Changes to a nanobody modelled against N-acetylmuramoyl-L-alanine amidase

Target, N-acetylmuramoyl-L-alanine amidase from Eubacteriales (possibly a single domain): MSKYLIAVDSGHGMQTAGKRTPAIPKVWFGKKKGSIIHEKEFNKPTAEFLIEALKRCGFDTINVSPGTVDISLKERYTKANNVNADIFVSKHYNSQDNKWGDENGIETIISQYASDKTKRLAKLVQKELVKAHKRRDRGVKTDIESSGFNIAVLRNTKMPAILTESGFMDNLEEAKTMLDPAFQKKDAEATCVAICKYFNVKYVKPL

Starting nanobody, numbered sequentially along the chain: EVQLVESGGGLVQAGGSLRLSCVASGIPLGELQLAWYRQPPGNERDWVATIQDGKPILADSVKGRFTVSRDNAKNTLYLQMNSLEPEDTATYYCWDYLRRIWGQGTLVTVSS

A model of the two together, with the target as the first chain:
């Protein structure tokens, strides 16, 4: 059994404006044509699959954002800091402008002030995600490079912290695929493989 | 409806100055998280400048030459560009992080 504690964050909440798909053009996985799908609908199950995978591999976990309510950024990083988590991982999905477009691919985001340990974690996670999903590799980026802002959960956590964006909610093919639970589970397992490599812990396959 | 409109672009000689404006409508500026990006011809968009928590943050490539400021009464974000170089040639965009809204862009051309 691992002695490491992993803080897991699923971004946003069901009421978060602008963090969603455009209106979908067909029925997708039971969602009606014309529906808006909020980012939390992708993030929450992905984070839950990651927690299951990490526990299976012997890690302790804390979910800093359980449920569907958009818990404050301060509450999220405070929870992780108070328990002295060894790393912090936030699961997100990307968008360009919330209109159907051609932007695509996977990136992993770190603070502009990230340590070498954080950079190593991010590189491992990015590599495994790209390998698993076979999507365009957008690389590891700083929060400033990606969003133009210091991201609070990355800057105010006291341990290595990363944020993943495994595809674009405003890309038709990517969004439809990301709604599939199989994609979300694959995303979580790949992230877990990278975390196992980071801590030199044996990855244990599901089942 | 939230809209961002950039202006102030144009043709300028190397060493010259321009001031870009980004006017926000439909929402107070203080409820936006705005940044300046630029897209050089044939290249990807690059982050240029942000104001966060009242402090300017600038890309290394423009530090000492550009400044960013805001005027809440006019609901406007500014980019002051001094000592312009040909590599500063780009379409400059205002971007709201929270709602993923881009402006239409304003073209800056710096001739040598």
């Amino acid at each position: 059994m691992s002695k490491y504690l992993i803080a897991v964050d699923s971004g946003h909440g069901m009421q978060t404006a602008g963090k969603r798909t455009p209106a979908i053009p067909k029925v997708w996985f039971g969602k009606k044509k014309g529906s808006i799908i909020h980012e939390k609908e992708f993030n929450k199950p992905t984070a839950e699959f990651l927690i299951e995978a990490l526990k299976r591999c012997g890690f302790d976990t804390i979910n800093v954002s359980p449920g569907t309510v958009d818990i404050s950024l301060k509450e999220r990083y405070t929870k992780a800091n108070n328990v002295n988590a060894d790393i912090f991982v936030s699961k997100h999905y990307n968008s360009q402008d919330n209109k159907w477009g051609d932007e695509n691919g996977i990136e992993t985001i770190i603070s502009q002030y990230a340590s070498d340990k954080t950079k190593r974690l991010a590189k491992l996670v990015q590599k495994e995600l790209v390998k698993a999903h076979k999507r365009r590799d957008r690389g590891v980026k700083t929060d400033i490079e990606s969003s133009g802002f210091n991201i609070a959960v990355l800057r105010n956590t006291k341990m290595p912290a990363i944020l993943t964006e495994s595809g674009f909610m405003d890309n038709l093919e990517e969004a439809k695929t990301m709604l599939d639970p199989a994609f979300q589970k694959k995303d979580a397992e790949a992230t877990c493989v990278a975390i196992c490599k980071y801590f030199n812990v044996k990855y244990v396959k599901p089942l | 409806e939230v809209q961002l409109v950039e202006s102030g672009g144009g043709l300028v000689q190397a060493g010259g100055s321009l001031r870009l404006s980004c006017v926000a409508s439909g929402i107070p500026l203080g409820e936006l998280q705005l940044a300046w990006y630029r897209q050089p011809p044939g290249n990807e968009r690059d982050w240029v400048a942000t104001i966060q928590d009242g402090k300017p943050i600038l890309a290394d490539s423009v530090k000492g030459r550009f400044t960013v400021s805001r005027d809440n009464a006019k609901n406007t974000l500014y980019l002051q560009m001094n000592s312009l170089e040909p590599e500063d040639t780009a379409t400059y965009y205002c971007w709201d992080y929270l709602r993923r809204i881009w402006g239409q862009g304003t073209l800056v051309t710096v001739s040598s």

All structures and binding effects described here were computed rather than measured.

(1) The starting nanobody was the template for A35I/T50I/R100H. Ala35 (CDR1) grazed target Gly148 and Phe149, while Thr50 (CDR2) packed against both and hydrogen-bonded to the Gly148 backbone. Arg100 (CDR3) hydrogen-bonded to target Asn94 and Ser95 and lay against Asp97 and Asn98, near the like-charged Lys19. Predicted affinity decreased sharply. No reliable pose emerged, but isoleucine lacks threonine's hydroxyl, which may have mattered at position 50.

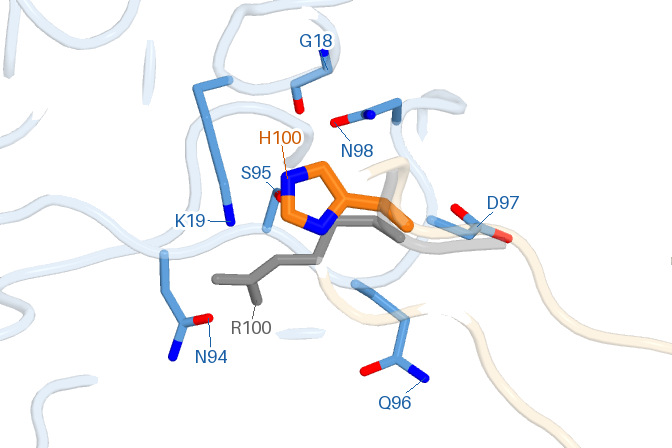
R100H, overlaid on the template's pose, beside target Lys19 and Asn94–Asn98, with the old side chain gray, the new one orange and target residues blue. Throughout, dashed lines are the polar contacts of just the one model drawn; the text counts only contacts that most of the models share.

(2) Y97K/R99H altered CDR3, where Tyr97 rested on target Ser147 and Phe149 and the Arg99 backbone hydrogen-bonded to target Asn98. The mutant was a poorer predicted binder. Its placement was uncertain, leaving the cause unresolved.

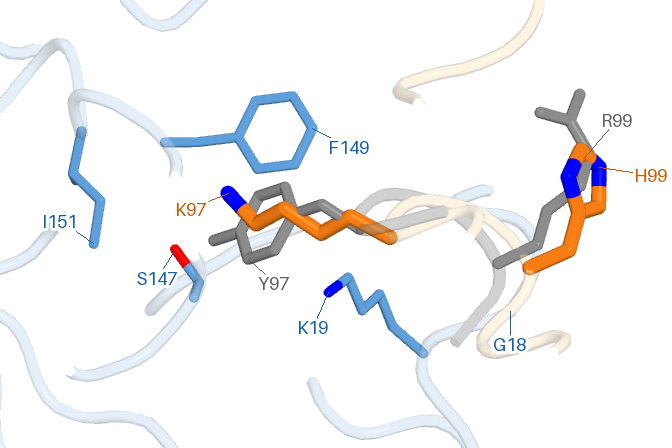
Y97K/R99H with target Gly18, Lys19, Ser147 and Phe149.

(3) T50I/L98H replaced Thr50, the partner of target Gly148, and Leu98 (CDR3), which brushed the target's Ala17–Lys19 loop. The pair was predicted to destabilize the complex greatly. No dependable geometry was obtained, although the recurrence of T50I cast suspicion on that change.

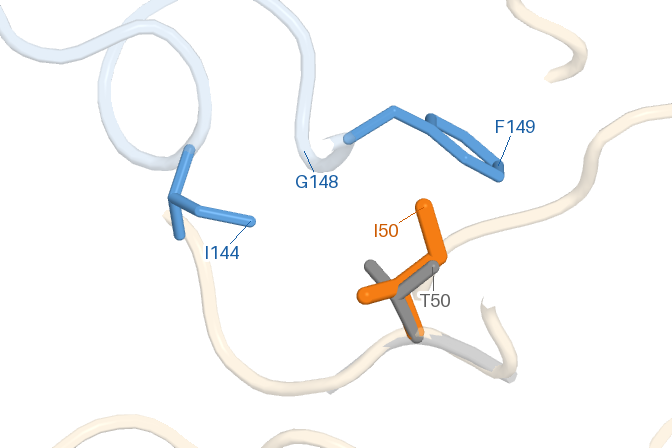
T50I, overlaid on the template's pose, with target Ile144, Gly148 and Phe149.

(4) T50I/L98F/R99I put hydrophobic side chains at Thr50, beside target Gly148, and at Leu98 and Arg99, near target Gly18 and Asn98 respectively. Predicted affinity fell steeply. The binding mode was undefined. The results with T50I suggested a need for a small polar residue, though that change was never tested alone.

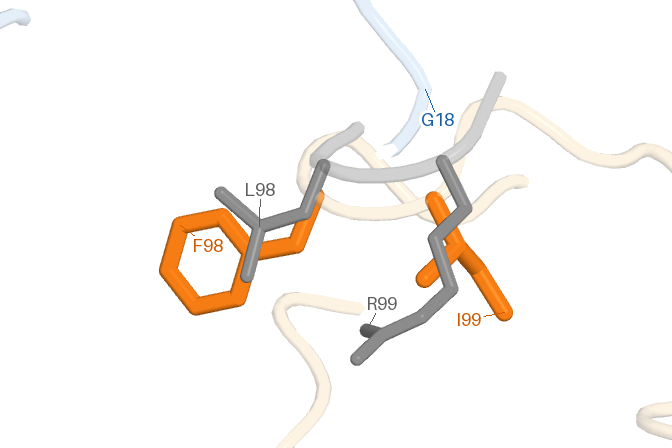
L98F/R99I, overlaid on the template's pose, near target Gly18.

(5) Y97K/L98Q/R100V changed Tyr97 (on target Ser147 and Phe149), Leu98 (skimming target Ala17–Lys19) and Arg100 (along target Asn94, Ser95, Asp97 and Asn98). Predicted affinity increased greatly, and this mutant became the template. Lys97 kept the packing and made a backbone hydrogen bond to target Lys19, despite their like charges. Gln98 hydrogen-bonded to the target's Ala17 backbone. Val100 gave up arginine's hydrogen bonds and its repulsion with target Lys19, and packed along target Ser95–Asn98. Binder Trp95 gained packing on target Ser147 and Phe149, and binder Arg99 on Gly18, while framework Tyr37 lost its bond to the target's Gly148 backbone. CDR3 probably fitted the two target loops better, but no single change could be credited.

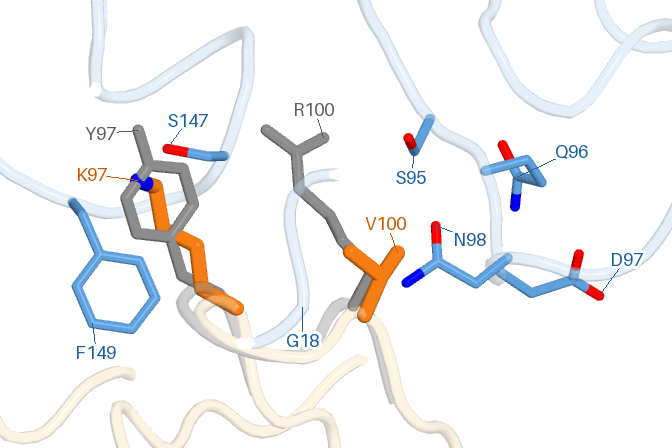
R100V and Y97K with target Ser95–Asn98, Ser147 and Phe149.

(6) T50P/R99I/V100A replaced Thr50, still bonded to target Gly148, Arg99, lying on target Gly18, and Val100, lining target Ser95–Asn98. This was a far poorer predicted binder. It could not be positioned reliably. Proline has neither a hydroxyl nor a backbone NH, and alanine offers less surface than valine, so both hydrogen bonding and packing may have suffered.

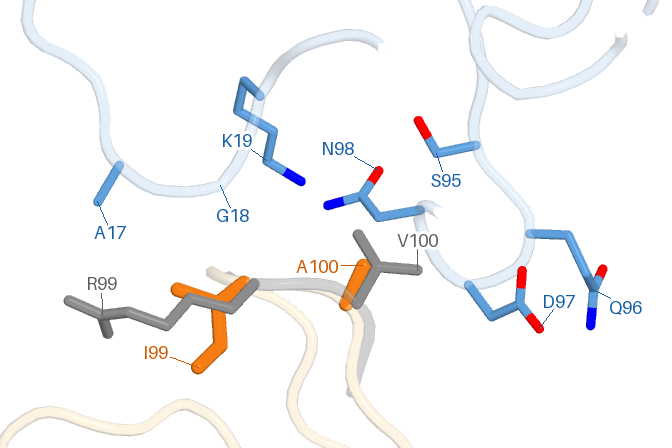
V100A and R99I, overlaid on the template's pose, with target Ala17–Lys19 and Ser95–Asn98.

(7) Q33V/Q52W changed two glutamines that lay against target Phe149, in CDR1 and CDR2 respectively. Gln52 also packed on target Asn150 and hydrogen-bonded to its backbone. A large decrease in predicted affinity followed. The model gave no trustworthy arrangement, but neither replacement has glutamine's flexible, amide-tipped side chain.

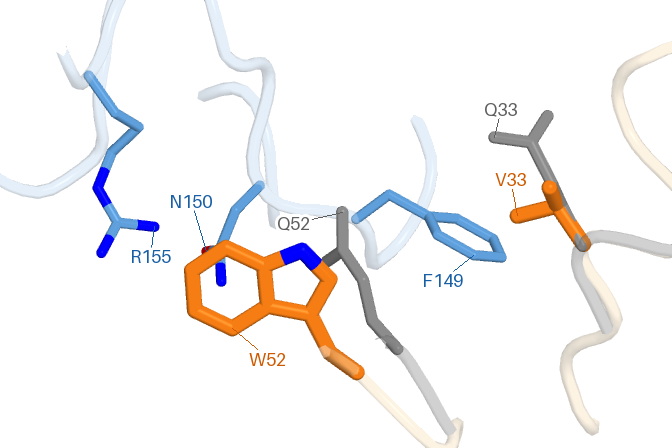
Q52W and Q33V, overlaid on the template's pose, with target Phe149, Asn150 and Arg155.

(8) L34Y/A35Y altered CDR1, where Leu34 only grazed target Phe149 and Ala35 packed against it. The tyrosines were predicted to destabilize the complex severely. Their contacts could not be established. They may have crowded Phe149 or disturbed the nanobody's own core, into which position 34 typically points.

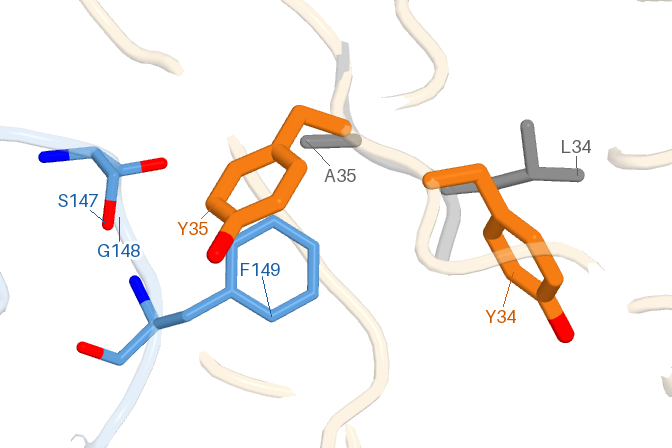
A35Y and L34Y, overlaid on the template's pose, with target Ser147–Phe149.

(9) Q52E/Q98L replaced the glutamines that hydrogen-bonded to the target backbone at Asn150 and Ala17, respectively. The mutant was a much poorer predicted binder. Its pose was uncertain. Neither glutamate nor leucine normally donates a side-chain hydrogen bond, so both links may have been lost.

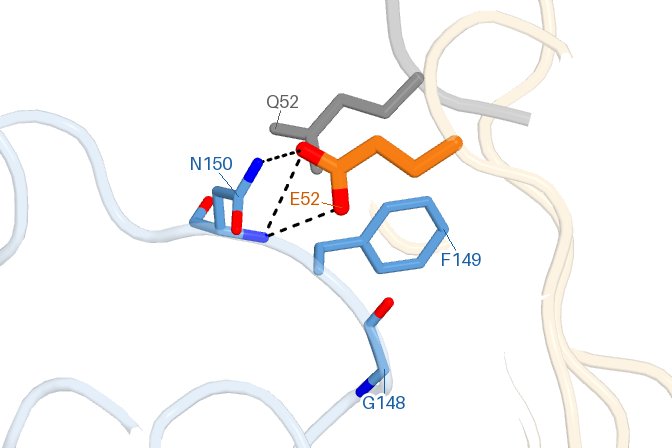
Q52E with target Gly148–Asn150.

(10) Q33T/Q52R changed Gln33, on target Phe149, and Gln52, on target Phe149 and Asn150. Predicted affinity dropped markedly. No firm placement was found. Threonine may have been too short to reach the ring, and arginine may have brought unwelcome charge near target Arg155.

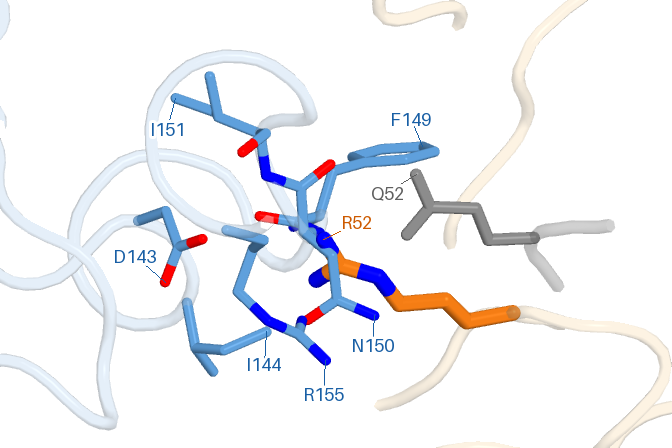
Q52R, overlaid on the template's pose, with target Phe149, Asn150 and Arg155.

(11) Q52K/I57M/V100K replaced Gln52, bonded to target Asn150, Ile57 (CDR2), in faint contact with target Ile144, Gly148 and Asn150, and Val100, against target Ser95–Asn98. Strong destabilization of the complex was predicted. The geometry was unresolved. Lys100 may have restored repulsion with target Lys19, and the results at position 52 suggested a preference for glutamine over bulkier or charged residues.

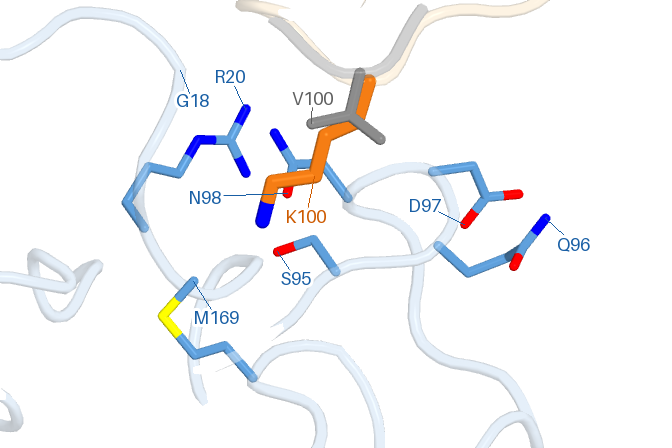
V100K, overlaid on the template's pose, with target Gly18, Arg20 and Ser95–Asn98.

(12) E31D/I57L/R99H changed Glu31 (CDR1), which had no persistent target contact, Ile57, at the interface's edge, and Arg99, which lay on target Gly18 and bonded through its backbone to target Asn98. The mutant was a better predicted binder and became the template. Asp31 and Leu57 behaved like their predecessors, whereas His99 kept arginine's contacts and added packing on target Ala17. Its flat ring may have suited these small residues, although the same change had accompanied a decrease in mutant 2, on a different CDR3.

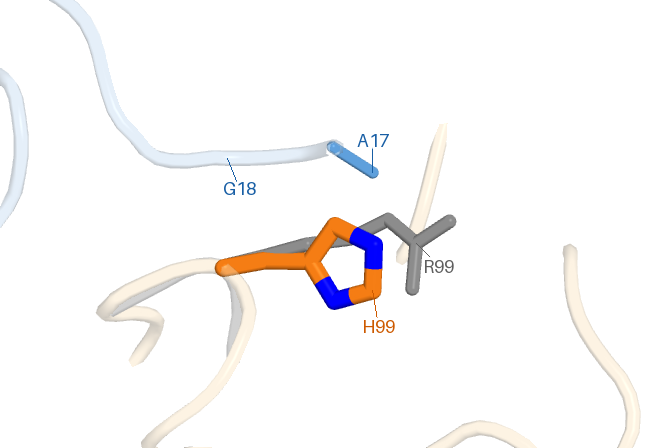
R99H with target Ala17 and Gly18.

(13) Q33I/Q98M/V100K replaced Gln33, against target Phe149, Gln98, bonded to target Ala17, and Val100, along target Ser95–Asn98. Predicted affinity decreased substantially. No credible pose was obtained. Methionine cannot donate glutamine's hydrogen bond, and lysine again placed positive charge at position 100; either may have contributed.

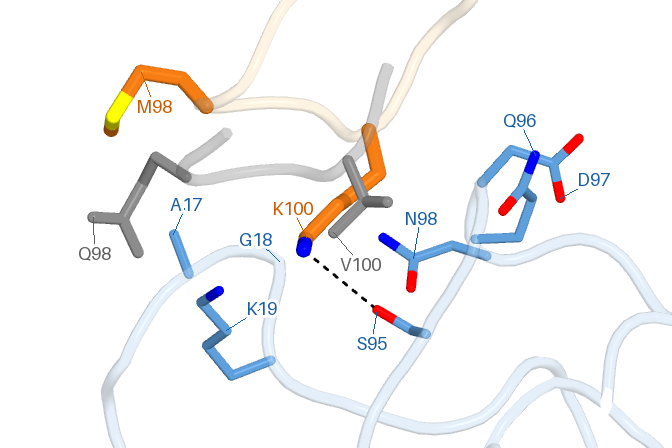
V100K and Q98M with target Ala17–Lys19 and Ser95–Asn98.

(14) L57T/Q98E/H99Y altered Leu57, which skimmed target Ile144, Gly148 and Asn150, Gln98, bonded to target Ala17, and His99, lying on target Ala17 and Gly18. The result was a far poorer predicted binder. Thr57 made no lasting contact, Glu98 lost the hydrogen bond and only brushed target Thr16, Gly18 and Lys19, and Tyr99 kept just the backbone bond to target Asn98. A looser hold on the target's Ala17 loop was the likely cause.

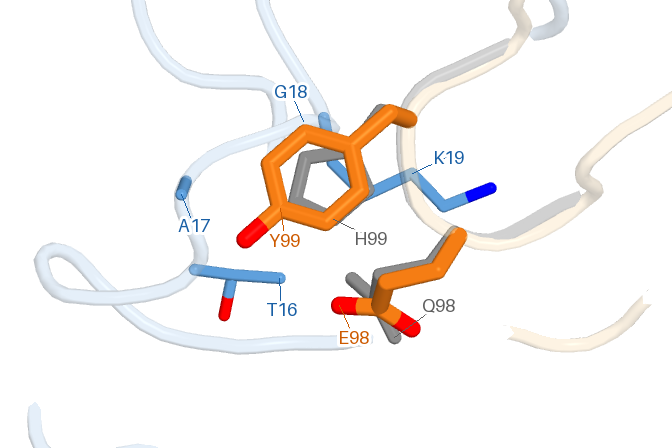
H99Y and Q98E with target Thr16–Lys19.

(15) L29F/I51F changed Leu29 (CDR1) and Ile51 (CDR2), neither of which was in sustained contact with the target. The pair was predicted to stabilize the complex and was retained. Neither phenylalanine engaged the target, so contacts did not explain the gain; an effect on the nanobody's internal packing was possible.

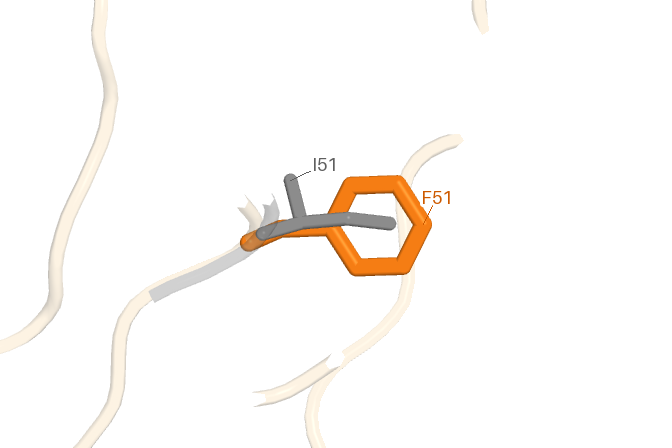
I51F, with no target residue close enough to be drawn.

Mutant 15 was the best design overall and a far better predicted binder than the starting nanobody, with a confidently modelled interface. It carried L29F/E31D/I51F/I57L/Y97K/L98Q/R99H/R100V.

Final sequence: EVQLVESGGGLVQAGGSLRLSCVASGIPFGDLQLAWYRQPPGNERDWVATFQDGKPLLADSVKGRFTVSRDNAKNTLYLQMNSLEPEDTATYYCWDKQHVIWGQGTLVTVSS

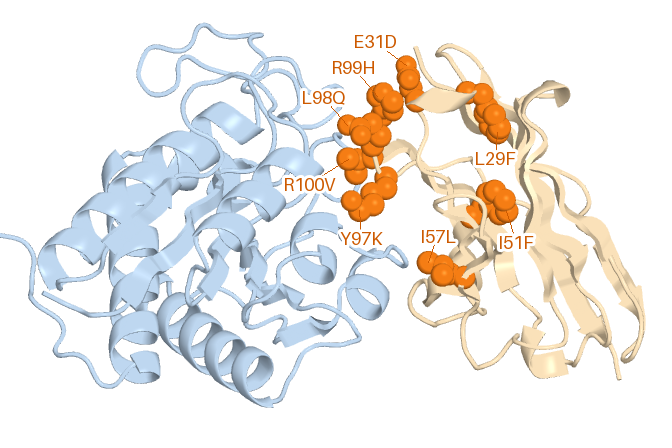
The final complex, with the target pale blue, the binder pale orange and side chains that differ from the start as orange spheres.

The predictions favored a binder that surrounded target Phe149 with Gln33, a small Ala35, Trp95 and Lys97, while Thr50 and Gln52 used compact or flexible polar side chains beside it and hydrogen-bonded to the target backbone at Gly148 and Asn150. Binder Tyr37 bonded to target Ser147, Trp47 packed on target Ile144 and Gly148, and Asp53 formed a salt bridge with target Arg155. In CDR3, the predictions favored a neutral hydrogen-bond donor (Gln98) and a small ring (His99) against target Ala17 and Gly18, and a compact hydrophobic residue (Val100) along target Ser95–Asn98, supported by framework Trp102.

The predictions disfavored mutants that replaced binder Gln33, Thr50, Gln52 or Gln98, added bulk at positions 34 and 35, or put lysine or alanine at position 100. Because changes were always made in combination, these preferences remained inferences.